Client: How does the starting antibody Fv sit on its target, a DUF4232 domain-containing protein from Actinoallomurus?

Target: MAAGVAAACVAGAATTTQAAADVAPPCKITDFTTSLGPVQAGAGQRYSTLDFTAYGGRTCVLSDDLTNFQFLGAQGRPLPTDADAPGSSTSITIAPGVVGHLDLHWTVVGGTPFVPVSLIFTMPADDGTNAAPWTGGPVNGTGRIDVGPLHA

Starting design: VH: QVQLQQPGAELVKPGASVKMSCKASGYTGKFYVITWVKQRPGQGLEWIGDILPYDGIINYNEKFKSKATLTVDTSSSTAYMQLRSLTSEDSAVYYCARTILPESEDEILKEYWGQGTSVTVSS VL: DIVLTQSPVSLAVSLGQRATISCRASESVSFFDNIQLYWYQQKPGQAPKLLIYRVSNLASGIPARFSGSGSRTDFTLTIHPVEADDVATYYCQQRLKSTSTFGGGTKLEIK

The predicted pose of the binder on its target:
């Protein structure tokens, strides 16, 4: 299945005397791919991750500041969404072999559950809209979803 | 109110299988979990596994993955557990429970238990 | 699997006094505000009965002298005042993710 989002980061080169100068650039949507990880299912509770996998040989820094989470249905129609995504001051480096994981938790129970086609969100620093195909199955009719923390 | 009916006793031979039922009477809604629990005489509770019929996801305790099979027939409101390759270690009371999951924060979680099926494995 | 360790294994309490039962988890049973820690009462020859769900919520028909508290890994069931009908074994259970576990049980007797 072709996910519509490819992402990779270009690693910054180290230069002399600047210990912090070699920090990889912030991730852009084109630097990685985003997918939903395996789903663990307890008594009506669901747990997964959004997985950020570096495209090609790219390296970039992703801040735990993803916002504006929204479930979409067929043809991009917005579905009920009530996201709690507090973020944090942490960042992770996404690189070949280093996948970023953003924890997700939701429930199936309540209202008329729906099955999203995708989950969209805004990149850190309001730097564009990103998306992941939704493979997590039913979501509670209110669209409540807990997001975070981001980790490696 | 919901009542769960389990057969009272099963006498079985070593090496055989047994399939026991847990039938609900009364309304349970669409969001409920069926849980199976083992208890040997004088011992504590041991979780076997559970099933959420709404999406058919089944979870097993790793100790029981090769021993137990959980199924549900939603049209008859009956859950089943099959135990295979029985030994004396399988002699126990087996409970089923149904947990009605609250659909909002204002609803109370309700849970109903069967009276248990006493399985005796005897040669 | 998350191991639940209950203490004490047994206790004797005078009528009208407070009984306190502890359940300690080997790892957190919380994910955000989703805390999946439950308490049960079981009398001899009977099925378990749910007392408390999600740490501190009383199950239907359970009197207010039962209460639960705790967070992350340390949880407590409190019975105050203790009545003769409370003679039973008490179990904690966690149901956080795809696997569930019970504590070893605590037997309550009247002194």
């Amino acid at each position: 299945m072709a996910a519509g989002v490819a992402a990779a980061c270009v690693a910054g080169a180290a230069t002399t005397t600047q210990a912090a100068a070699d920090v990889a650039p912030p991730c852009k949507i084109t630097d990685f791919t985003t997918s939903l990880g395996p789903v663990q299912a307890g008594a009506g509770q669901r747990y997964s991750t959004l997985d950020f996998t570096a495209y090609g040989g790219r390296t970039c820094v992703l801040s735990d500041d993803l916002t504006n989470f929204q479930f979409l249905g067929a043809q991009g129609r917005p579905l009920p969404t009530d996201a709690d995504a507090p973020g944090s001051s942490t960042s992770i480096t996404i690189a070949p072999g280093v996948v970023g994981h953003l924890d997700l938790h939701w429930t199936v129970v309540g209202g008329t559950p729906f099955v999203p086609v995708s989950l969209i969100f805004t990149m850190p620093a309001d730097d564009g809209t990103n998306a992941a195909p939704w493979t997590g199955g039913p979501v509670n009719g209110t669209g409540r979803i807990d997001v975070g923390p981001l980790h490696a | 109110q919901v009542q769960l009916q389990q057969p009272g006793a099963e006498l079985v031979k070593p090496g055989a299988s047994v399939k026991m039922s847990c039938k609900a009477s009364g309304y349970t809604g669409k969001f409920y979990v069926i849980t199976w629990v083992k208890q040997r005489p004088g011992q504590g509770l041991e979780w076997i596994g559970d099933i959420l019929p709404y999406d058919g996801i089944i979870n097993y305790n790793e100790k029981f993955k090769s021993k137990a099979t959980l199924t549900v027939d939603t049209s008859s409101s009956t859950a089943y557990m099959q135990l295979r390759s029985l030994t004396s270690e399988d002699s126990a009371v087996y409970y089923c429970a149904r947990t009605i999951l609250p659909e909002s924060e204002d609803e109370i979680l309700k849970e109903y238990w069967g009276q248990g099926t006493s399985v005796t494995v005897s040669s | 699997d998350i191991v639940l360790t209950q203490s004490p294994v047994s206790l004797a309490v005078s009528l009208g006094q407070r009984a306190t039962i502890s359940c300690r988890a080997s790892e957190s049973v919380s994910f955000f505000d989703n805390i999946q820690l439950y308490w049960y009462q079981q009398k001899p020859g009977q099925a378990p009965k749910l007392l408390i769900y999600r740490v501190s919520n009383l199950a239907s028909g359970i009197p207010a002298r039962f209460s639960g508290s705790g967070s992350r890994t340390d949880f407590t069931l409190t019975i105050h005042p203790v009545e003769a009908d409370d003679v039973a074994t008490y179990y904690c259970q966690q149901r956080l993710k795809s696997t569930s576990t019970f504590g070893g049980g605590t037997k309550l007797e009247i002194k």

Consultant: Every structure and outcome here reflects a computed view of the interface, not a measurement. HC and LC mark the binder's heavy and light chains, each numbered sequentially.

HC Phe31, Tyr54, Leu101 and Glu103 cover the target loop from Val108 to Pro113. HC Asp55 forms a salt bridge with target Arg46, and HC Asn59 hydrogen-bonds to the backbone of target Ala41. LC Phe31 and Phe32 lie across the target strands carrying Tyr47, Asp103 and Asp146.

Client: What happens with HC N59V and HC E103Y?

Consultant: This mutant scores far below the start. Valine cannot make asparagine's hydrogen bond to target Ala41, and tyrosine adds bulk where glutamate met target Val109 and Gly110. No reliable binding mode emerges, so either could be responsible.

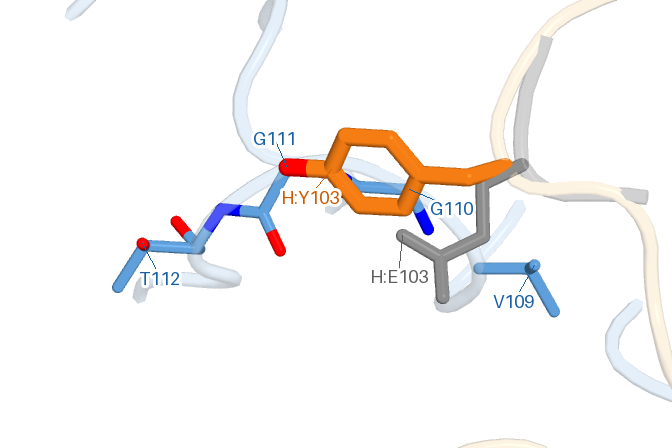
HC E103Y overlaid on the earlier pose near target Val109 and Gly110, with the old side chain gray, the new orange and target residues blue. Throughout, dashed lines are the polar contacts of just the one model drawn; the text goes by what most predictions agree on, which may be fewer bonds.

Client: And HC F31L?

Consultant: Predicted affinity falls steeply. Phenylalanine rested against target Val109 and Pro113, and with leucine the antibody's placement becomes uncertain. Both are hydrophobic, so the ring's size or flat shape probably matters.

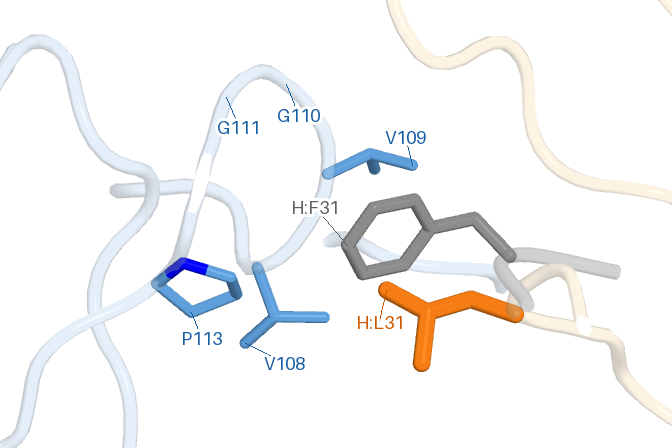
HC F31L beside target Val109 and Pro113.

Client: What about LC F31K with LC R95Q?

Consultant: The pair scores above the start and is carried forward. LC Lys31 keeps phenylalanine's contact with target Tyr47, gives up Leu104 and His105, and forms a salt bridge with Asp103. LC Gln95 grazes target Gly42 and Ala43, whereas arginine had no consistent partner.

LC Phe32 also spreads onto target Tyr47 and Asp103, and a like-charge approach between LC Asp33 and target Asp146 disappears. Better charge matching plausibly helps, though neither mutation can be credited alone.

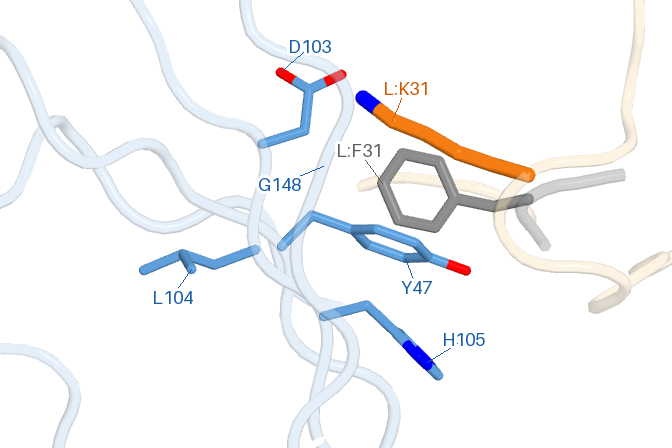
LC F31K among target Tyr47, Asp103 and His105.

Client: How do HC I57R and LC L96A fare?

Consultant: They are far inferior by the score to the best design so far. The isoleucine only brushed target Ala41 and Arg46, and the leucine target Tyr47. The new arginine might repel target Arg46, but without a dependable pose that is conjecture.

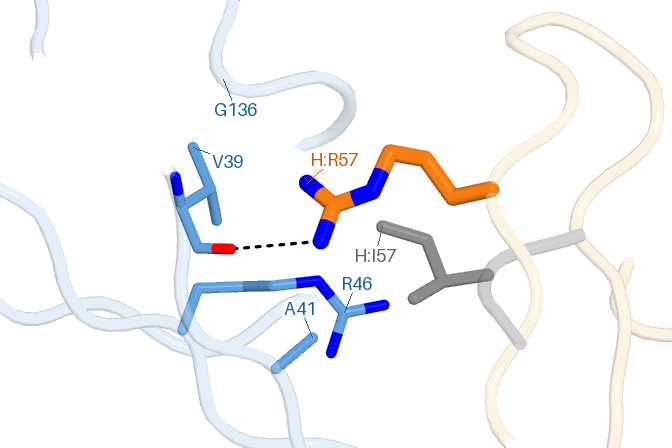
HC I57R near target Ala41 and Arg46.

Client: And HC I57Y with LC F32L?

Consultant: That combination is predicted to be very harmful, leaving the docking unresolved. LC Phe32 spanned target Tyr47, Asp103 to His105 and Asp146 to Gly148, a patch leucine may be too small to cover. Tyrosine could also crowd target Ala41 and Arg46.

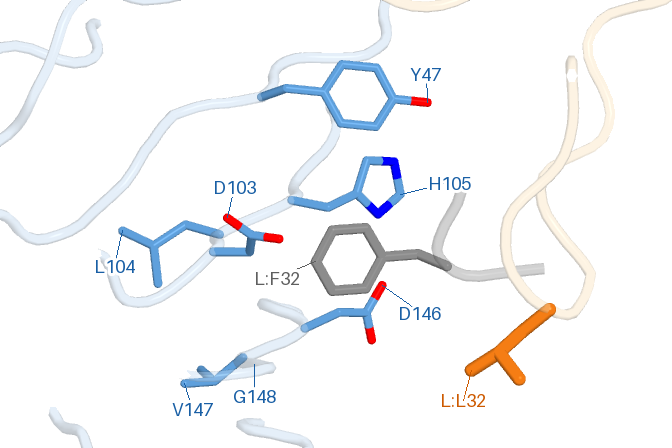
LC F32L overlaid on the earlier pose, near target Tyr47, His105 and Asp146.

Client: What does LC F32Q do alone?

Consultant: Predicted affinity falls sharply. A flexible polar side chain replaces the ring covering those target strands, and no convincing pose remains. This suggests that the ring's broad packing anchors the interface.

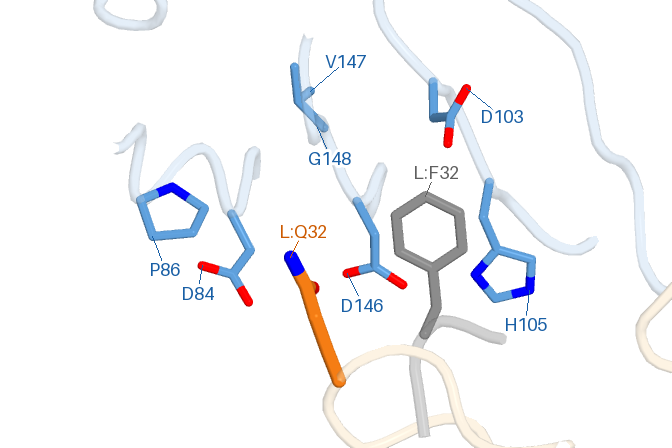
LC F32Q with target Asp103, His105 and Asp146.

Client: How about LC K97P?

Consultant: It scores below the best design so far. Proline retains lysine's contact with target Gln40 and adds Tyr47, but LC Ser98 loses its hydrogen bond to target Gln40, and HC Tyr54 leaves target Val108. Proline's rigid backbone may shift the loop.

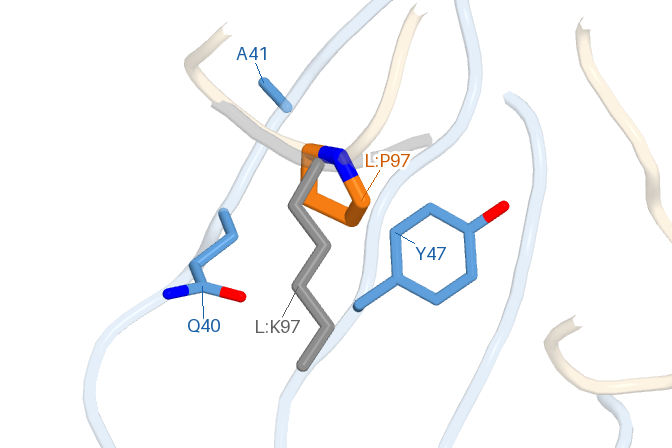
LC K97P beside target Gln40 and Tyr47.

Client: What comes of HC Y54I with LC F32P?

Consultant: By the score, this mutant is far inferior. It removes the tyrosine lying against target Val108, Pro113 and Pro138 along with the phenylalanine over the strands. Either loss could explain why it finds no settled position.

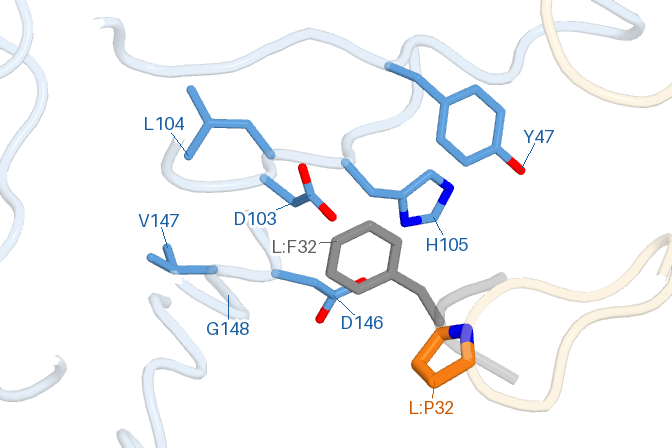
LC F32P overlaid on the earlier pose, near target Tyr47, Asp103 and Gly148.

Client: And HC G29F with HC K30I?

Consultant: They score far below the best design so far, with no trustworthy pose. Neither original residue steadily touched the target, so contacts don't explain it. Replacing glycine might distort the loop that presents HC Phe31.

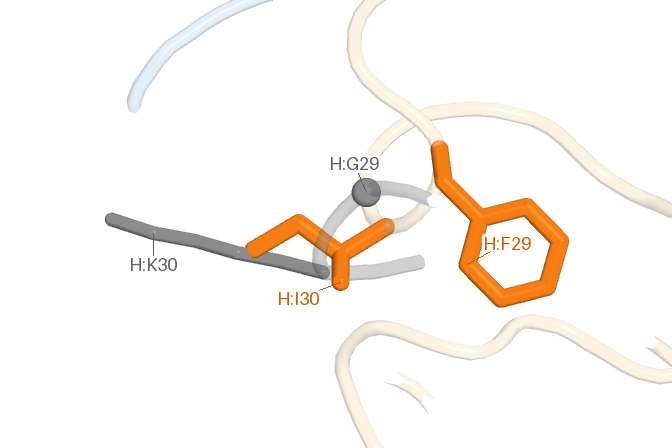
HC G29F and HC K30I, with no target residue close enough to draw.

Client: What about HC Y54F and HC D55N?

Consultant: Together they are predicted to be strongly harmful, and the pose becomes uncertain. Phenylalanine keeps the ring that met target Val108, Pro113 and Pro138 but lacks the hydroxyl. Asparagine lacks the charge that paired with target Arg46. Losing that salt bridge is a plausible cause, though it is not isolated.

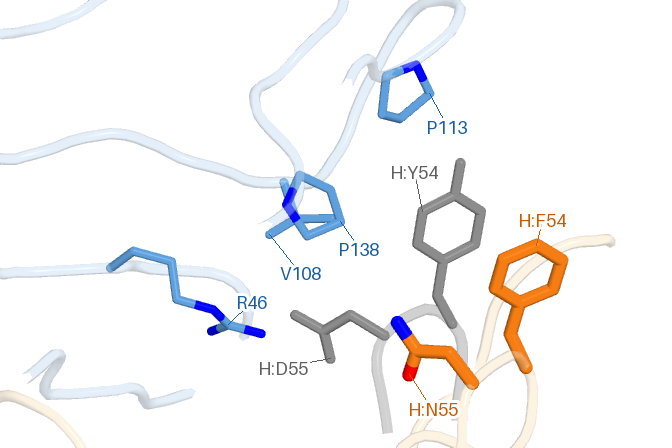
HC Y54F and HC D55N overlaid on the earlier pose, near target Arg46, Val108 and Pro138.

Client: How do HC L52F and LC K97F compare?

Consultant: Predicted affinity rises, and both mutations are kept. HC Leu52 only skimmed target Arg46, whereas phenylalanine presses against Gly44, Arg46 and Val108. LC Phe97 holds on to target Gln40 and adds Tyr47. The extra packing apparently outweighs the loss of LC Ser98's hydrogen bonds to target Gln40 and Ala41.

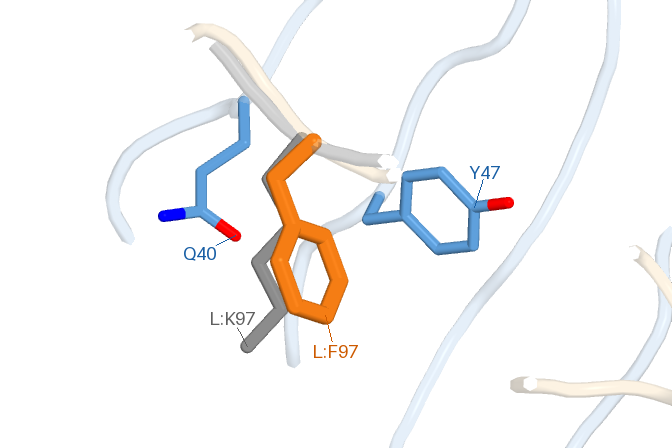
LC K97F beside target Gln40 and Tyr47.

Client: And HC E103R with LC L96V?

Consultant: This mutant scores far below the best design so far. The glutamate lay against target Val109, and the leucine lightly touched target Tyr47. Charge reversal, arginine's length or valine's branching could be at fault, but no clear pose distinguishes them.

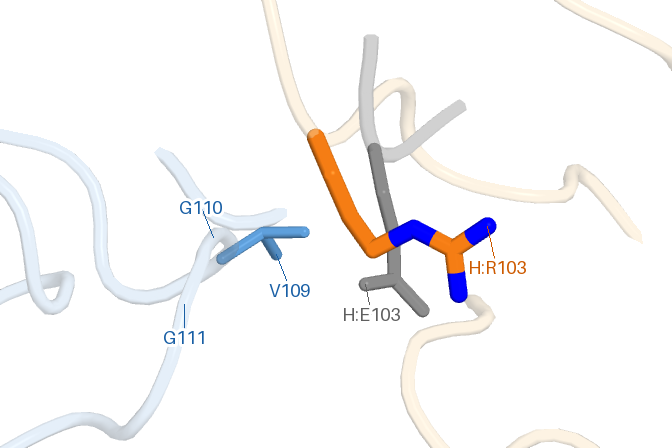
HC E103R near target Val109, Gly110 and Gly111.

Client: What does HC N59G do?

Consultant: It is predicted to be very harmful. Glycine has no side chain to bond with target Ala41's backbone, and the antibody is no longer placed reliably. That bond probably matters, although added flexibility may contribute.

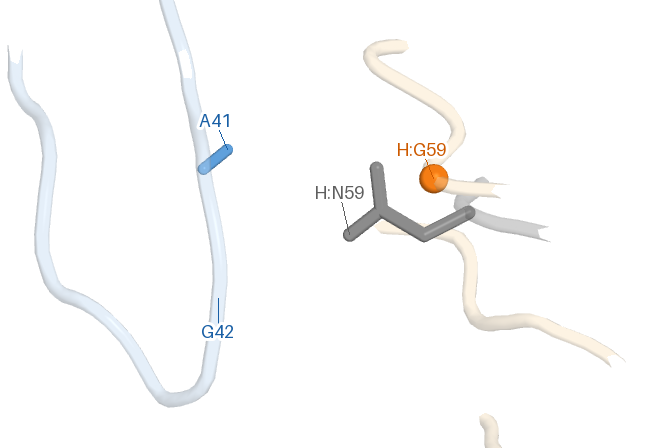
HC N59G near target Ala41 and Gly42.

Client: And LC N34W?

Consultant: It is inferior by the score. Tryptophan leans on target Gln45 and His105 but forfeits asparagine's hydrogen bond to target Tyr47, while HC Tyr54 loses touch with target Pro138. The added bulk seems not to repay those losses.

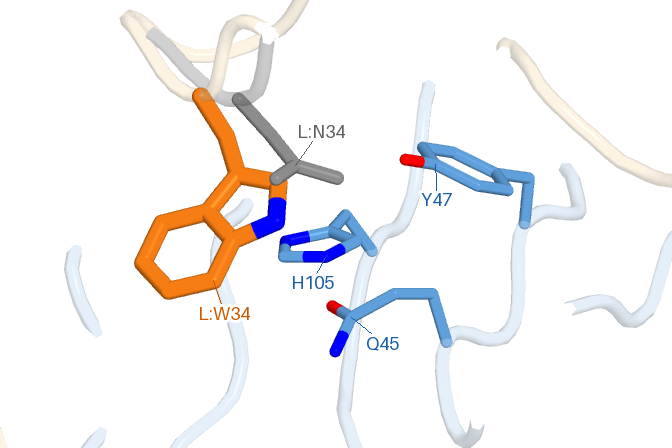
LC N34W among target Gln45, Tyr47 and His105.

Client: What about LC F97T?

Consultant: It is predicted to be harmless, scoring about level, so phenylalanine stays. Threonine likewise reaches target Gln40 and Tyr47, which suggests this position does not need an aromatic ring.

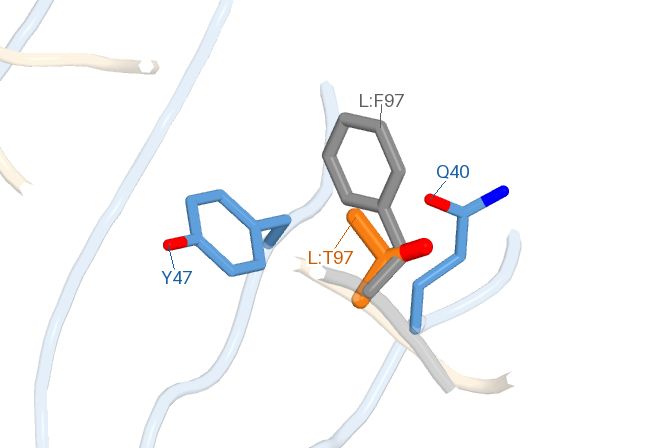
LC F97T beside target Gln40 and Tyr47.

Client: And HC V33E?

Consultant: The mutant is superior by the score and is kept. Valine simply rested against target Ala43, while glutamate hydrogen-bonds to its backbone. The carboxylate probably supplies an acceptor for an exposed backbone amide. LC Ser98 also regains its bond to target Gln40, although HC Phe52 loses contact with target Gly44.

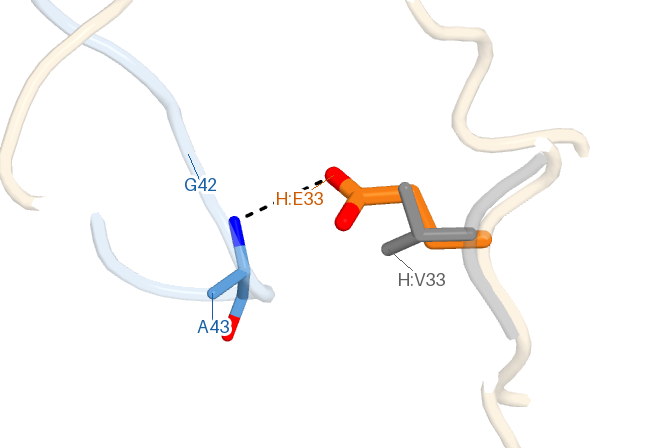
HC V33E near target Gly42 and Ala43.

Client: Which design is best overall?

Consultant: The one carrying HC V33E and L52F with LC F31K, R95Q and K97F. It scores far above the start, and its interface is predicted with confidence.

Final design: VH: QVQLQQPGAELVKPGASVKMSCKASGYTGKFYEITWVKQRPGQGLEWIGDIFPYDGIINYNEKFKSKATLTVDTSSSTAYMQLRSLTSEDSAVYYCARTILPESEDEILKEYWGQGTSVTVSS VL: DIVLTQSPVSLAVSLGQRATISCRASESVSKFDNIQLYWYQQKPGQAPKLLIYRVSNLASGIPARFSGSGSRTDFTLTIHPVEADDVATYYCQQQLFSTSTFGGGTKLEIK

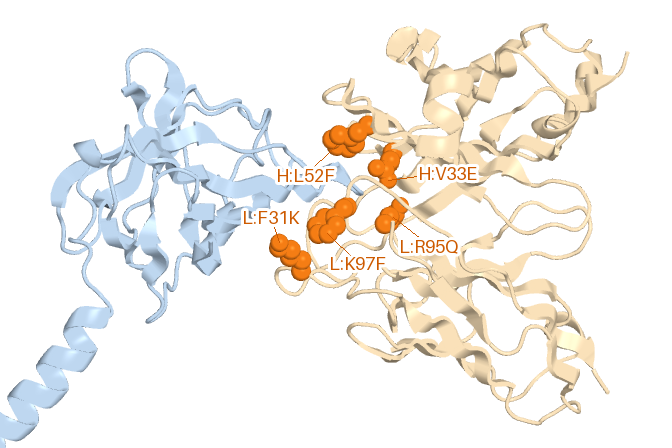
The whole final complex, with the target pale blue, the binder pale orange and side chains that differ from the start as orange spheres.

Client: So what does this target want from a binder?

Consultant: The predictions favor aromatic rings at HC 31, against target Val109 and Pro113, and at LC 32, across the strands around target His105. The best design also sets HC Phe52 and Tyr54 against target Val108, though their contributions are not isolated.

Around these rings, the favored designs match polar partners. HC Asp55 and LC Lys31 complement the charges of target Arg46 and Asp103. HC Asn59 and Glu33 bond to the target backbone at Ala41 and Ala43, and LC Asn34 to target Tyr47. LC 97 accepts phenylalanine or threonine.

The predictions argue against giving up the rings at HC 31 or LC 32, removing HC Asn59's side chain, or placing tryptophan at LC 34 or proline at LC 97. Mutations at HC 29, 30, 54, 55, 57 and 103 and at LC 96 call for caution, though that evidence comes only from pairs.